The binder covers an exposed β-strand of a Streptomyces Roadblock/LAMTOR2 domain-containing protein, along with the largely hydrophobic surface formed by the neighbouring strands and the C-terminal helix. It is a 68-residue minibinder whose second strand pairs with the exposed strand while its helix lies across the adjoining surface. All structures and binding effects here come from computation, not experiment.

Target sequence: MLAQNPGALVICDFLIGQEDVVVHTVATRERQAINPLAPAIQQQAGLDLEALSAYLKQAGEAGAGKPVVTASGNVAAVRLKLEGKGDAFLVVAVGDRPGAQDSARVSALAKALASQVR

Starting binder, the initial lead: SKVKVKVTPEKISEGDDLPTWRFTFTLDSDADLKKALAKLLAYAQAYIAKVDGEIEKKNIELELEEED

Folding the sequences together gives this model.
């Protein structure tokens, strides 16, 4: 009997010093792994629907391992390179709201974490 | 030195939503985050690769090794 799992969402909440860093990762059997992450991206980056839609398209069209940072600077999404079938995405968020965050830090974290995934 | 962090995953989604697991950590630096997350990402990938029969709800211990 084929037991089919559609995917999984793993959320890691990190408290580093006094700063929240949240990492969402999703792996799906079907394409478009970024879609389950859309509500989190919207909330953490403070995007309206139009900005969210454009961001998801931009991040979904970027190559694996290439982070796309939100205009808010505190969220980065990156497609993970999988061997075999399926799709996977990782989103790093620093802080709990949009602001002038260090976009270099969030981009570097997303890129480093994506490079650790085989 | 070695620092072990015991994490009990909490499943926070059932029914029609994707199975969702949540892990919570307190860390000293971004370097520790990278070590911890690498192990957890492998867990998610194993799930999608249809090894879910071997992935069970259980305590997960992460070994975080610090350089001297």
């Amino acid at each position: 009997m084929l037991a089919q799992n559609p995917g999984a969402l793993v959320i890691c909440d990190f408290l580093i010093g006094q700063e929240d860093v949240v990492v969402h990762t999703v792996a799906t059997r079907e394409r478009q792994a970024i879609n389950p992450l859309a509500p989190a991206i919207q909330q953490q980056a403070g995007l309206d629907l139009e900005a969210l839609s454009a961001y998801l398209k931009q991040a979904g069209e970027a190559g694996a391992g290439k982070p796309v940072v939100t205009a808010s600077g505190n969220v980065a999404a990156v497609r993970l390179k999988l061997e075999g079938k399926g799709d996977a995405f990782l989103v790093v968020a620093v802080g709990d709201r949009p602001g002038a965050q260090d976009s270099a830090r969030v981009s570097a974290l997303a890129k480093a974490l994506a490079s650790q995934v085989r | 030195s070695k620092v072990k962090v015991k994490v009990t995953p909490e499943k926070i989604s059932e029914g029609d939503d994707l199975p969702t697991w949540r892990f919570t950590f307190t860390l000293d630096s971004d370097a520790d985050l990278k070590k911890a997350l690498a192990k957890l990402l492998a867990y998610a990938q194993a799930y999608i690769a249809k090894v879910d029969g071997e992935i069970e709800k259980k305590n997960i211990e992460l070994e975080l090794e610090e350089e001297d």

The first mutant is L40W, at a binder helix position where leucine rests on target Cys12. The predicted verdict is an equivalent binder. Trp40 only grazes target Phe14, so the extra bulk seems to find little to grip. The swap is not kept.

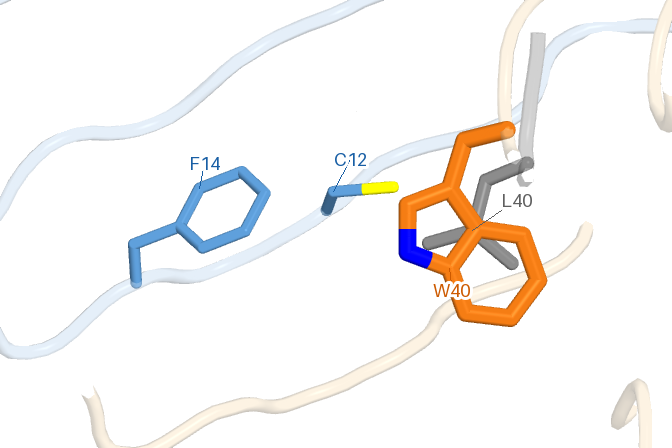
L40W near target Cys12 and Phe14, with the old side chain gray, the new one orange and target residues blue. The close-ups each come from a single predicted structure, whose polar contacts are dashed; a bond that most other predictions lack is treated as absent in the text.

T20I replaces a strand threonine that lies against target Leu9 and Ile11. One would expect this mutant to bind about as tightly as the current lead. Its placement on the target is uncertain, so contacts offer no explanation, and the lead stays.

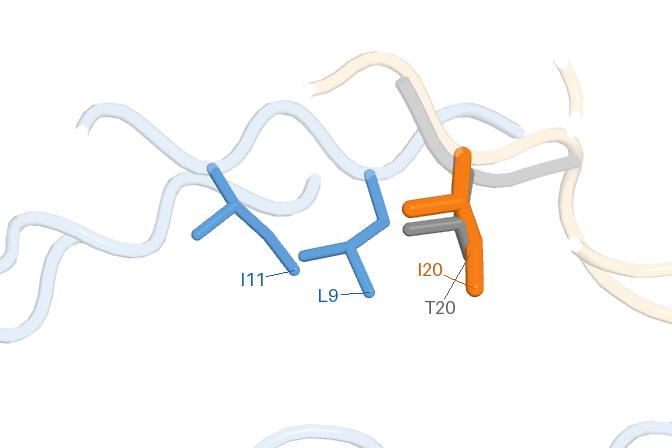
T20I with target Leu9 and Ile11.

D30E, L40I and D52L come together. Binder Asp30 forms a salt bridge with target Arg105 and touches Leu109, Leu40 meets target Cys12, and Asp52 brushes target Asn5. The set is likely neutral for binding and is dropped. In a shifted pose, Glu30 keeps the bridge but nears target Glu19, Ile40 retains its contact, and Leu52 has no steady partner. Repulsion between the glutamates may offset new packing of binder Leu27 on target Ile16.

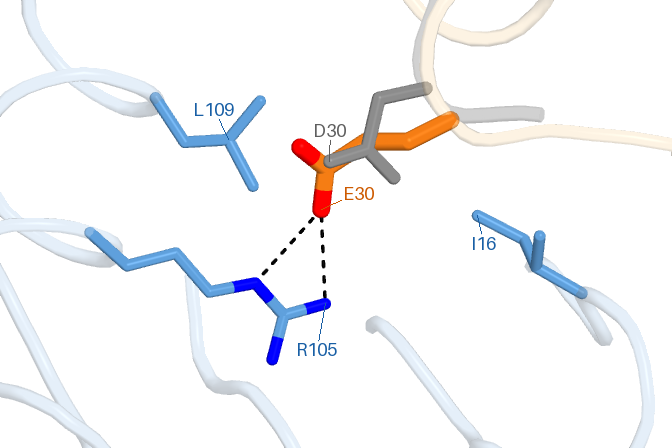
D30E with target Ile16, Arg105 and Leu109.

T24Y and Y47T change a strand threonine that skims target Asp13 and a helix tyrosine that rests on target Ala8. With both in the binder, predicted affinity holds, and the lead is unchanged. Tyr24 leans on Asp13, while Thr47 loses steady contact. Binder Ile48 takes over at Ala8, which may compensate.

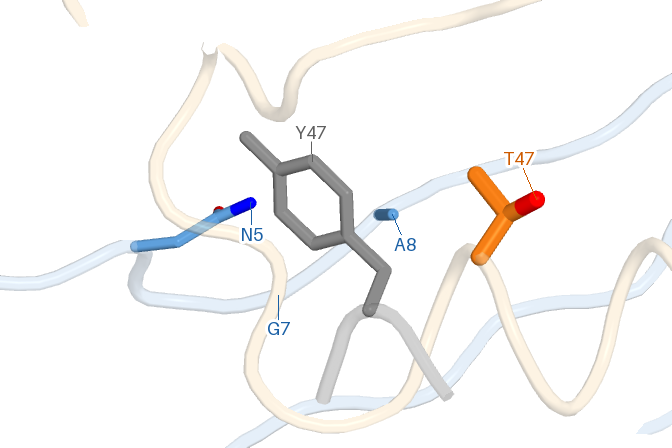
Y47T with target Asn5, Gly7 and Ala8.

F23I and F25D alter the pairing strand. Besides making backbone hydrogen bonds, Phe23 covers target Val10 and Cys12, and Phe25 covers target Cys12 and Phe14. The computed verdict is an equivalent binder. No reliable pose emerges, so this is weak evidence that the rings are dispensable. Neither swap is kept.

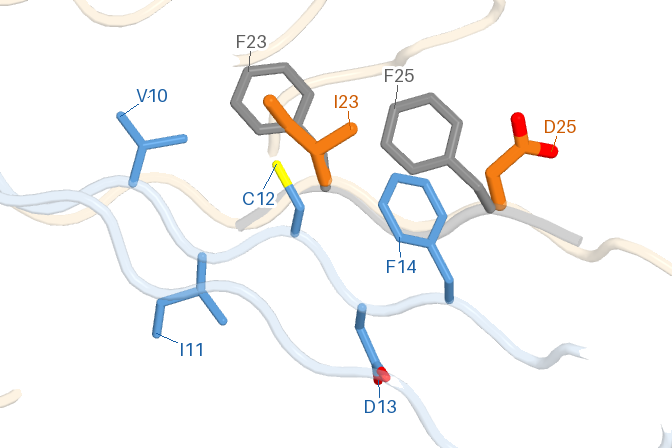
F23I and F25D along target Val10 to Phe14.

A38V and Y47M sit in the helix, where Ala38 touches target Gln116 and Tyr47 touches target Ala8. Binding is expected to match the current lead, which stays. Val38 keeps the same partner and Met47 only brushes target Ala8 and Val10, apparently burying little new surface.

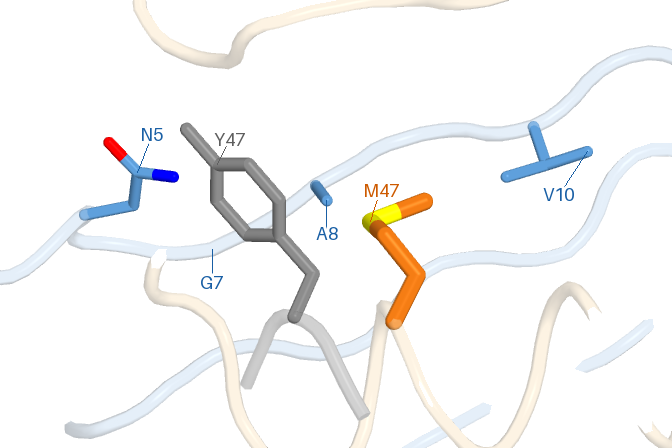
Y47M with target Asn5, Gly7, Ala8 and Val10.

The next mutant combines P19R, R22H and L33R. Pro19 has a backbone bond to target Leu9, Arg22 lies on target Ile11 and pairs with Asp13, and Leu33 contacts target Phe14, Ile16, Val21 and Leu113. The combination is likely neutral and is set aside. The pose shifts, Arg19 adds a backbone bond to target Gly7, and Arg33 keeps Ile16 and pairs with target Glu19. Losing the salt bridges from binder positions 22 and 30 may cancel these gains.

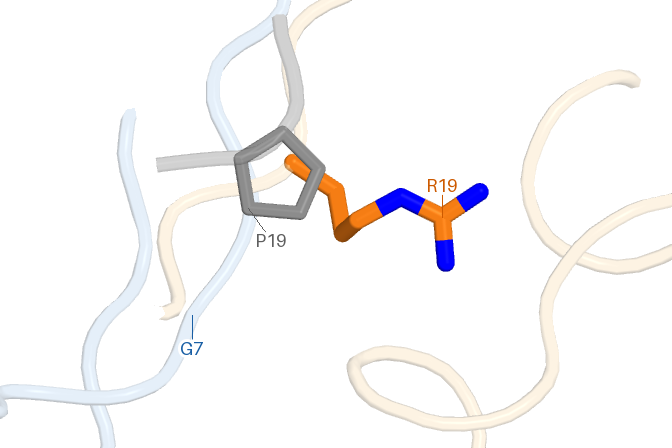
P19R with target Gly7.

P19R returns with R22D and L37F. Pro19 and Arg22 start as above, and helix residue Leu37 touches target Cys12, Phe14, Val23 and Leu113. When these swaps go in, modelled affinity holds, so none is adopted. Arg19 again bonds to target Gly7 and Phe37 reaches target Leu90, but Asp22 faces the like charge of target Asp13, plausibly evening the balance.

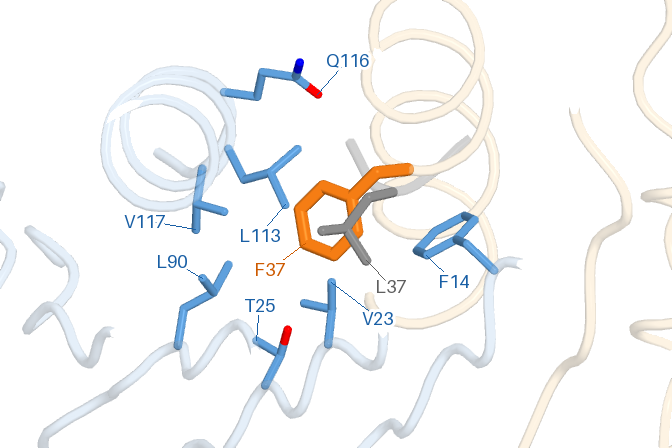
L37F among target Phe14, Val23, Leu90 and Leu113.

L33P acts alone near the start of the binder helix, replacing the leucine that touches target Phe14, Ile16, Val21 and Leu113. The predicted verdict is a greatly improved binder, and it becomes the current lead. Pro33 retains only Ile16, and the bridge to target Arg105 goes, while binder Leu18, Thr24 and Leu40 gain packing on target Leu9, Leu15 and Phe14, respectively. These trades hardly explain so large a gain. Proline often suits a helix's first turn and may help set how the helix lies.

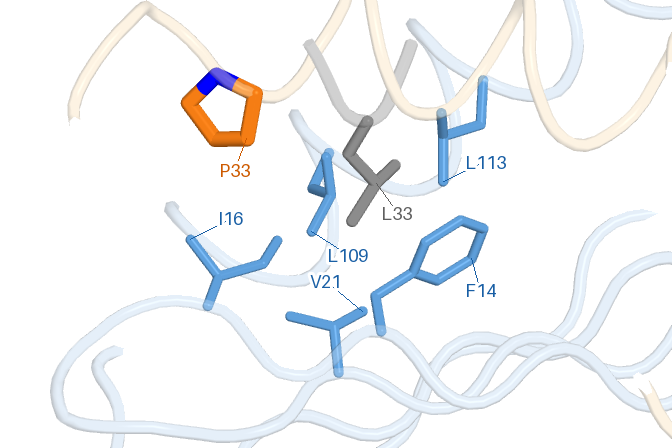
L33P with target Phe14, Ile16, Val21, Leu109 and Leu113.

On this lead, R22S and Q45V replace the arginine contacting target Ile11 and Asp13 and a helix glutamine grazing target Val10 and Thr25. One would expect weaker binding, and the pair is dropped. Ser22 scarcely reaches Ile11, Val45 just brushes target Leu2, and binder Leu41 leaves target Cys12 and Phe14. Either the lost salt bridge or the looser helix packing could be responsible.

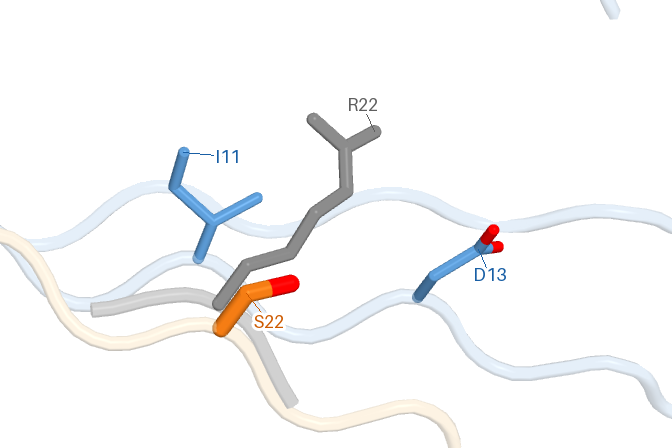
R22S with target Ile11 and Asp13.

A49V changes a helix alanine with no steady target contact. It is likely detrimental to binding and is not kept. Val49 makes only glancing contact with target Met1, which explains little, though a β-branched residue may suit the helix less than alanine does.

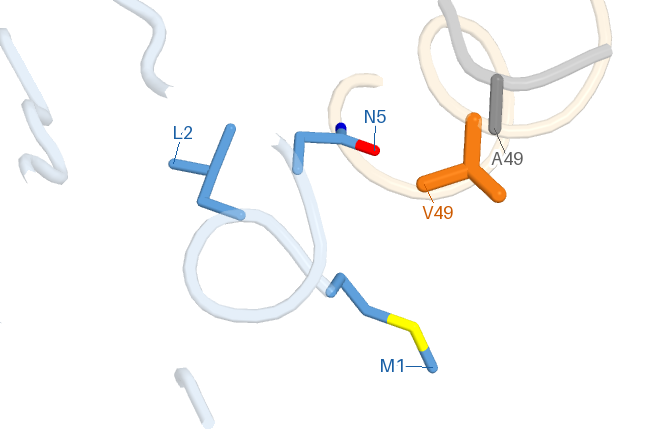
A49V with target Met1, Leu2 and Asn5.

L37I, A38L and Q45H run along the helix. In the current lead, Leu37 touches target Phe14 and Val21, Ala38 meets target Gln116, and Gln45 skims target Val10 and Thr25. With all three in place, predicted affinity rises, making this the new lead. Ile37 adds target Ile16 and Leu113, and Leu38 also reaches Leu113. His45 nestles against target Met1, Leu2 and Val10, with hydrogen bonds to Asn5 and Thr25. Broader helix packing probably helps, but no single swap can be credited.

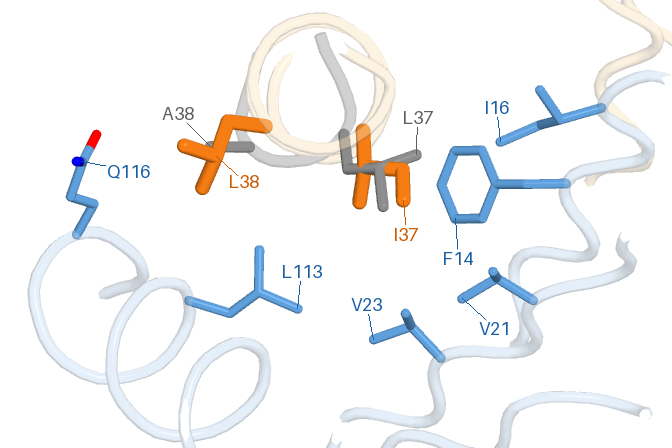
L37I and A38L with target Phe14, Ile16, Val21, Leu113 and Gln116.

K34E and I48N replace a helix lysine lying on target Leu109 and an isoleucine against target Asn5 and Val10. The computed verdict is an impaired binder, so the lead stands. Glu34 gains a salt bridge to target Arg105, but Asn48 hardly reaches Val10. The new charge pair apparently fails to repay the lost nonpolar packing.

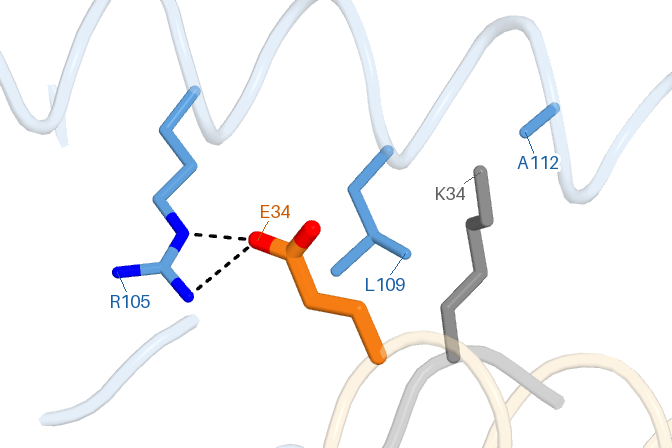
K34E with target Arg105, Leu109 and Ala112.

P19V, W21S and I48S follow. Pro19 bonds through its backbone to target Leu9, Trp21 does so to target Leu9 and Ile11, and Ile48 rests on target Asn5 and Val10. This mutant is expected to bind far more weakly than the current lead and is discarded. The backbone bonds survive, and Val19 adds one to target Gly7, but Ser48 only grazes Val10. Two small polar serines may leave both the interface and the binder's own core underpacked.

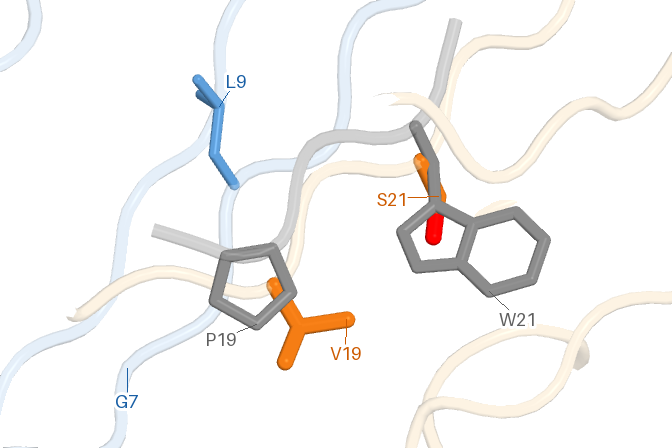
P19V and W21S with target Gly7 and Leu9.

R22I and T24K share one face of the strand, where Arg22 engages target Ile11 and Asp13 and Thr24 touches target Leu15. They are likely detrimental and are not carried forward. Ile22 keeps Ile11 but cannot form the bridge, while Lys24 gives up Leu15 and merely brushes Asp13. Binder His45 also loses its bond to target Thr25. The relocated positive charge seems a poor substitute.

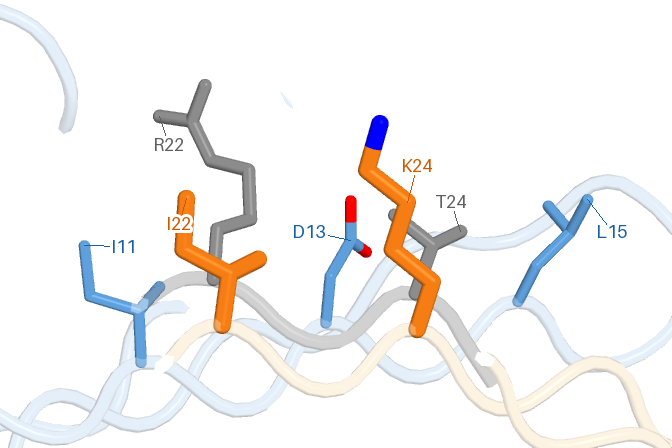
R22I and T24K with target Ile11, Asp13 and Leu15.

W21F and L41F change the strand tryptophan, backbone-bonded to target Leu9 and Ile11, and a helix leucine touching target Cys12, Phe14 and Val23. When both go into the binder, predicted affinity rises, and both are kept. Phe21 preserves the backbone bonds, and Phe41 reaches target Val23, Leu90, Leu113 and Val117, although binder Phe23 loses its packing on the target. Phe41 plausibly fills the space between the target's sheet and helix, but neither swap is tested alone.

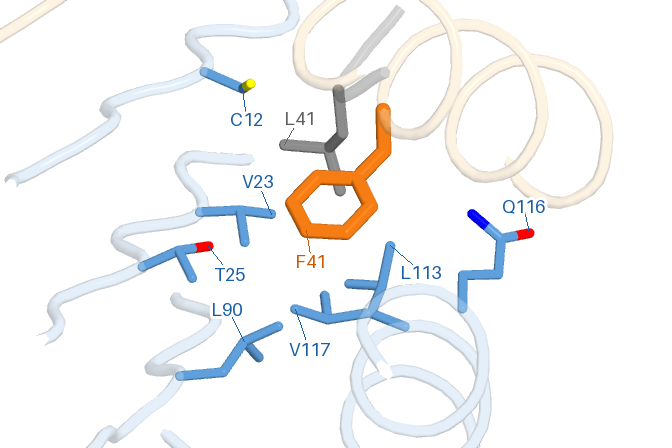
L41F among target Cys12, Val23, Leu90, Leu113 and Val117.

This last lead is the best design overall. It carries W21F, L33P, L37I, A38L, L41F and Q45H, has a confidently modelled interface, and is predicted to bind far better than the start.

Final sequence: SKVKVKVTPEKISEGDDLPTFRFTFTLDSDADPKKAILKLFAYAHAYIAKVDGEIEKKNIELELEEED

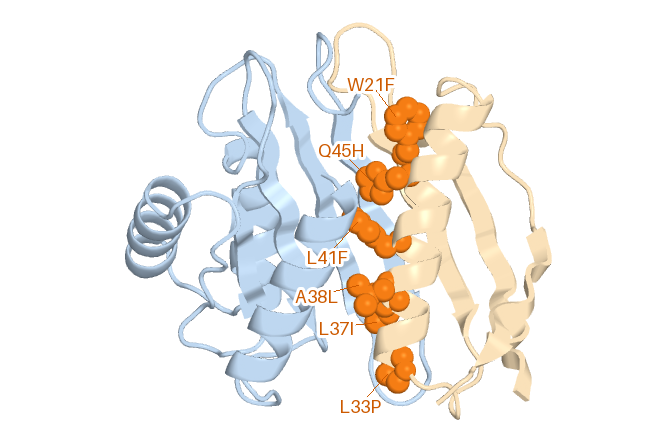
The final complex, with the target pale blue, the binder pale orange and side chains that differ from the start as orange spheres.

The predictions favor a binder whose residues 19 to 27 pair backbone to backbone with target Leu9 to Leu15, with Arg22 reaching target Asp13 and Phe25 over target Cys12 and Phe14. In the binder helix they favor Pro33, the only swap to give a gain alone, followed by substantial hydrophobic side chains: Ile37 at target Phe14, Ile16 and Val21, Leu38 against the target helix, and Phe41 between that helix and the sheet. His45 suits the partly polar patch of target Leu2, Val10 and Thr25. An aromatic residue at binder position 21 and a hydrophobic one at 48 also appear preferable.

The predictions disfavor valine at binder position 49 and, judging from combined swaps, small polar residues at 21 and 48 or trading helix packing for a salt bridge to target Arg105. Replacing Arg22 deserves caution too: mutants lacking it are neutral on the starting design but are predicted to bind more weakly on the later leads.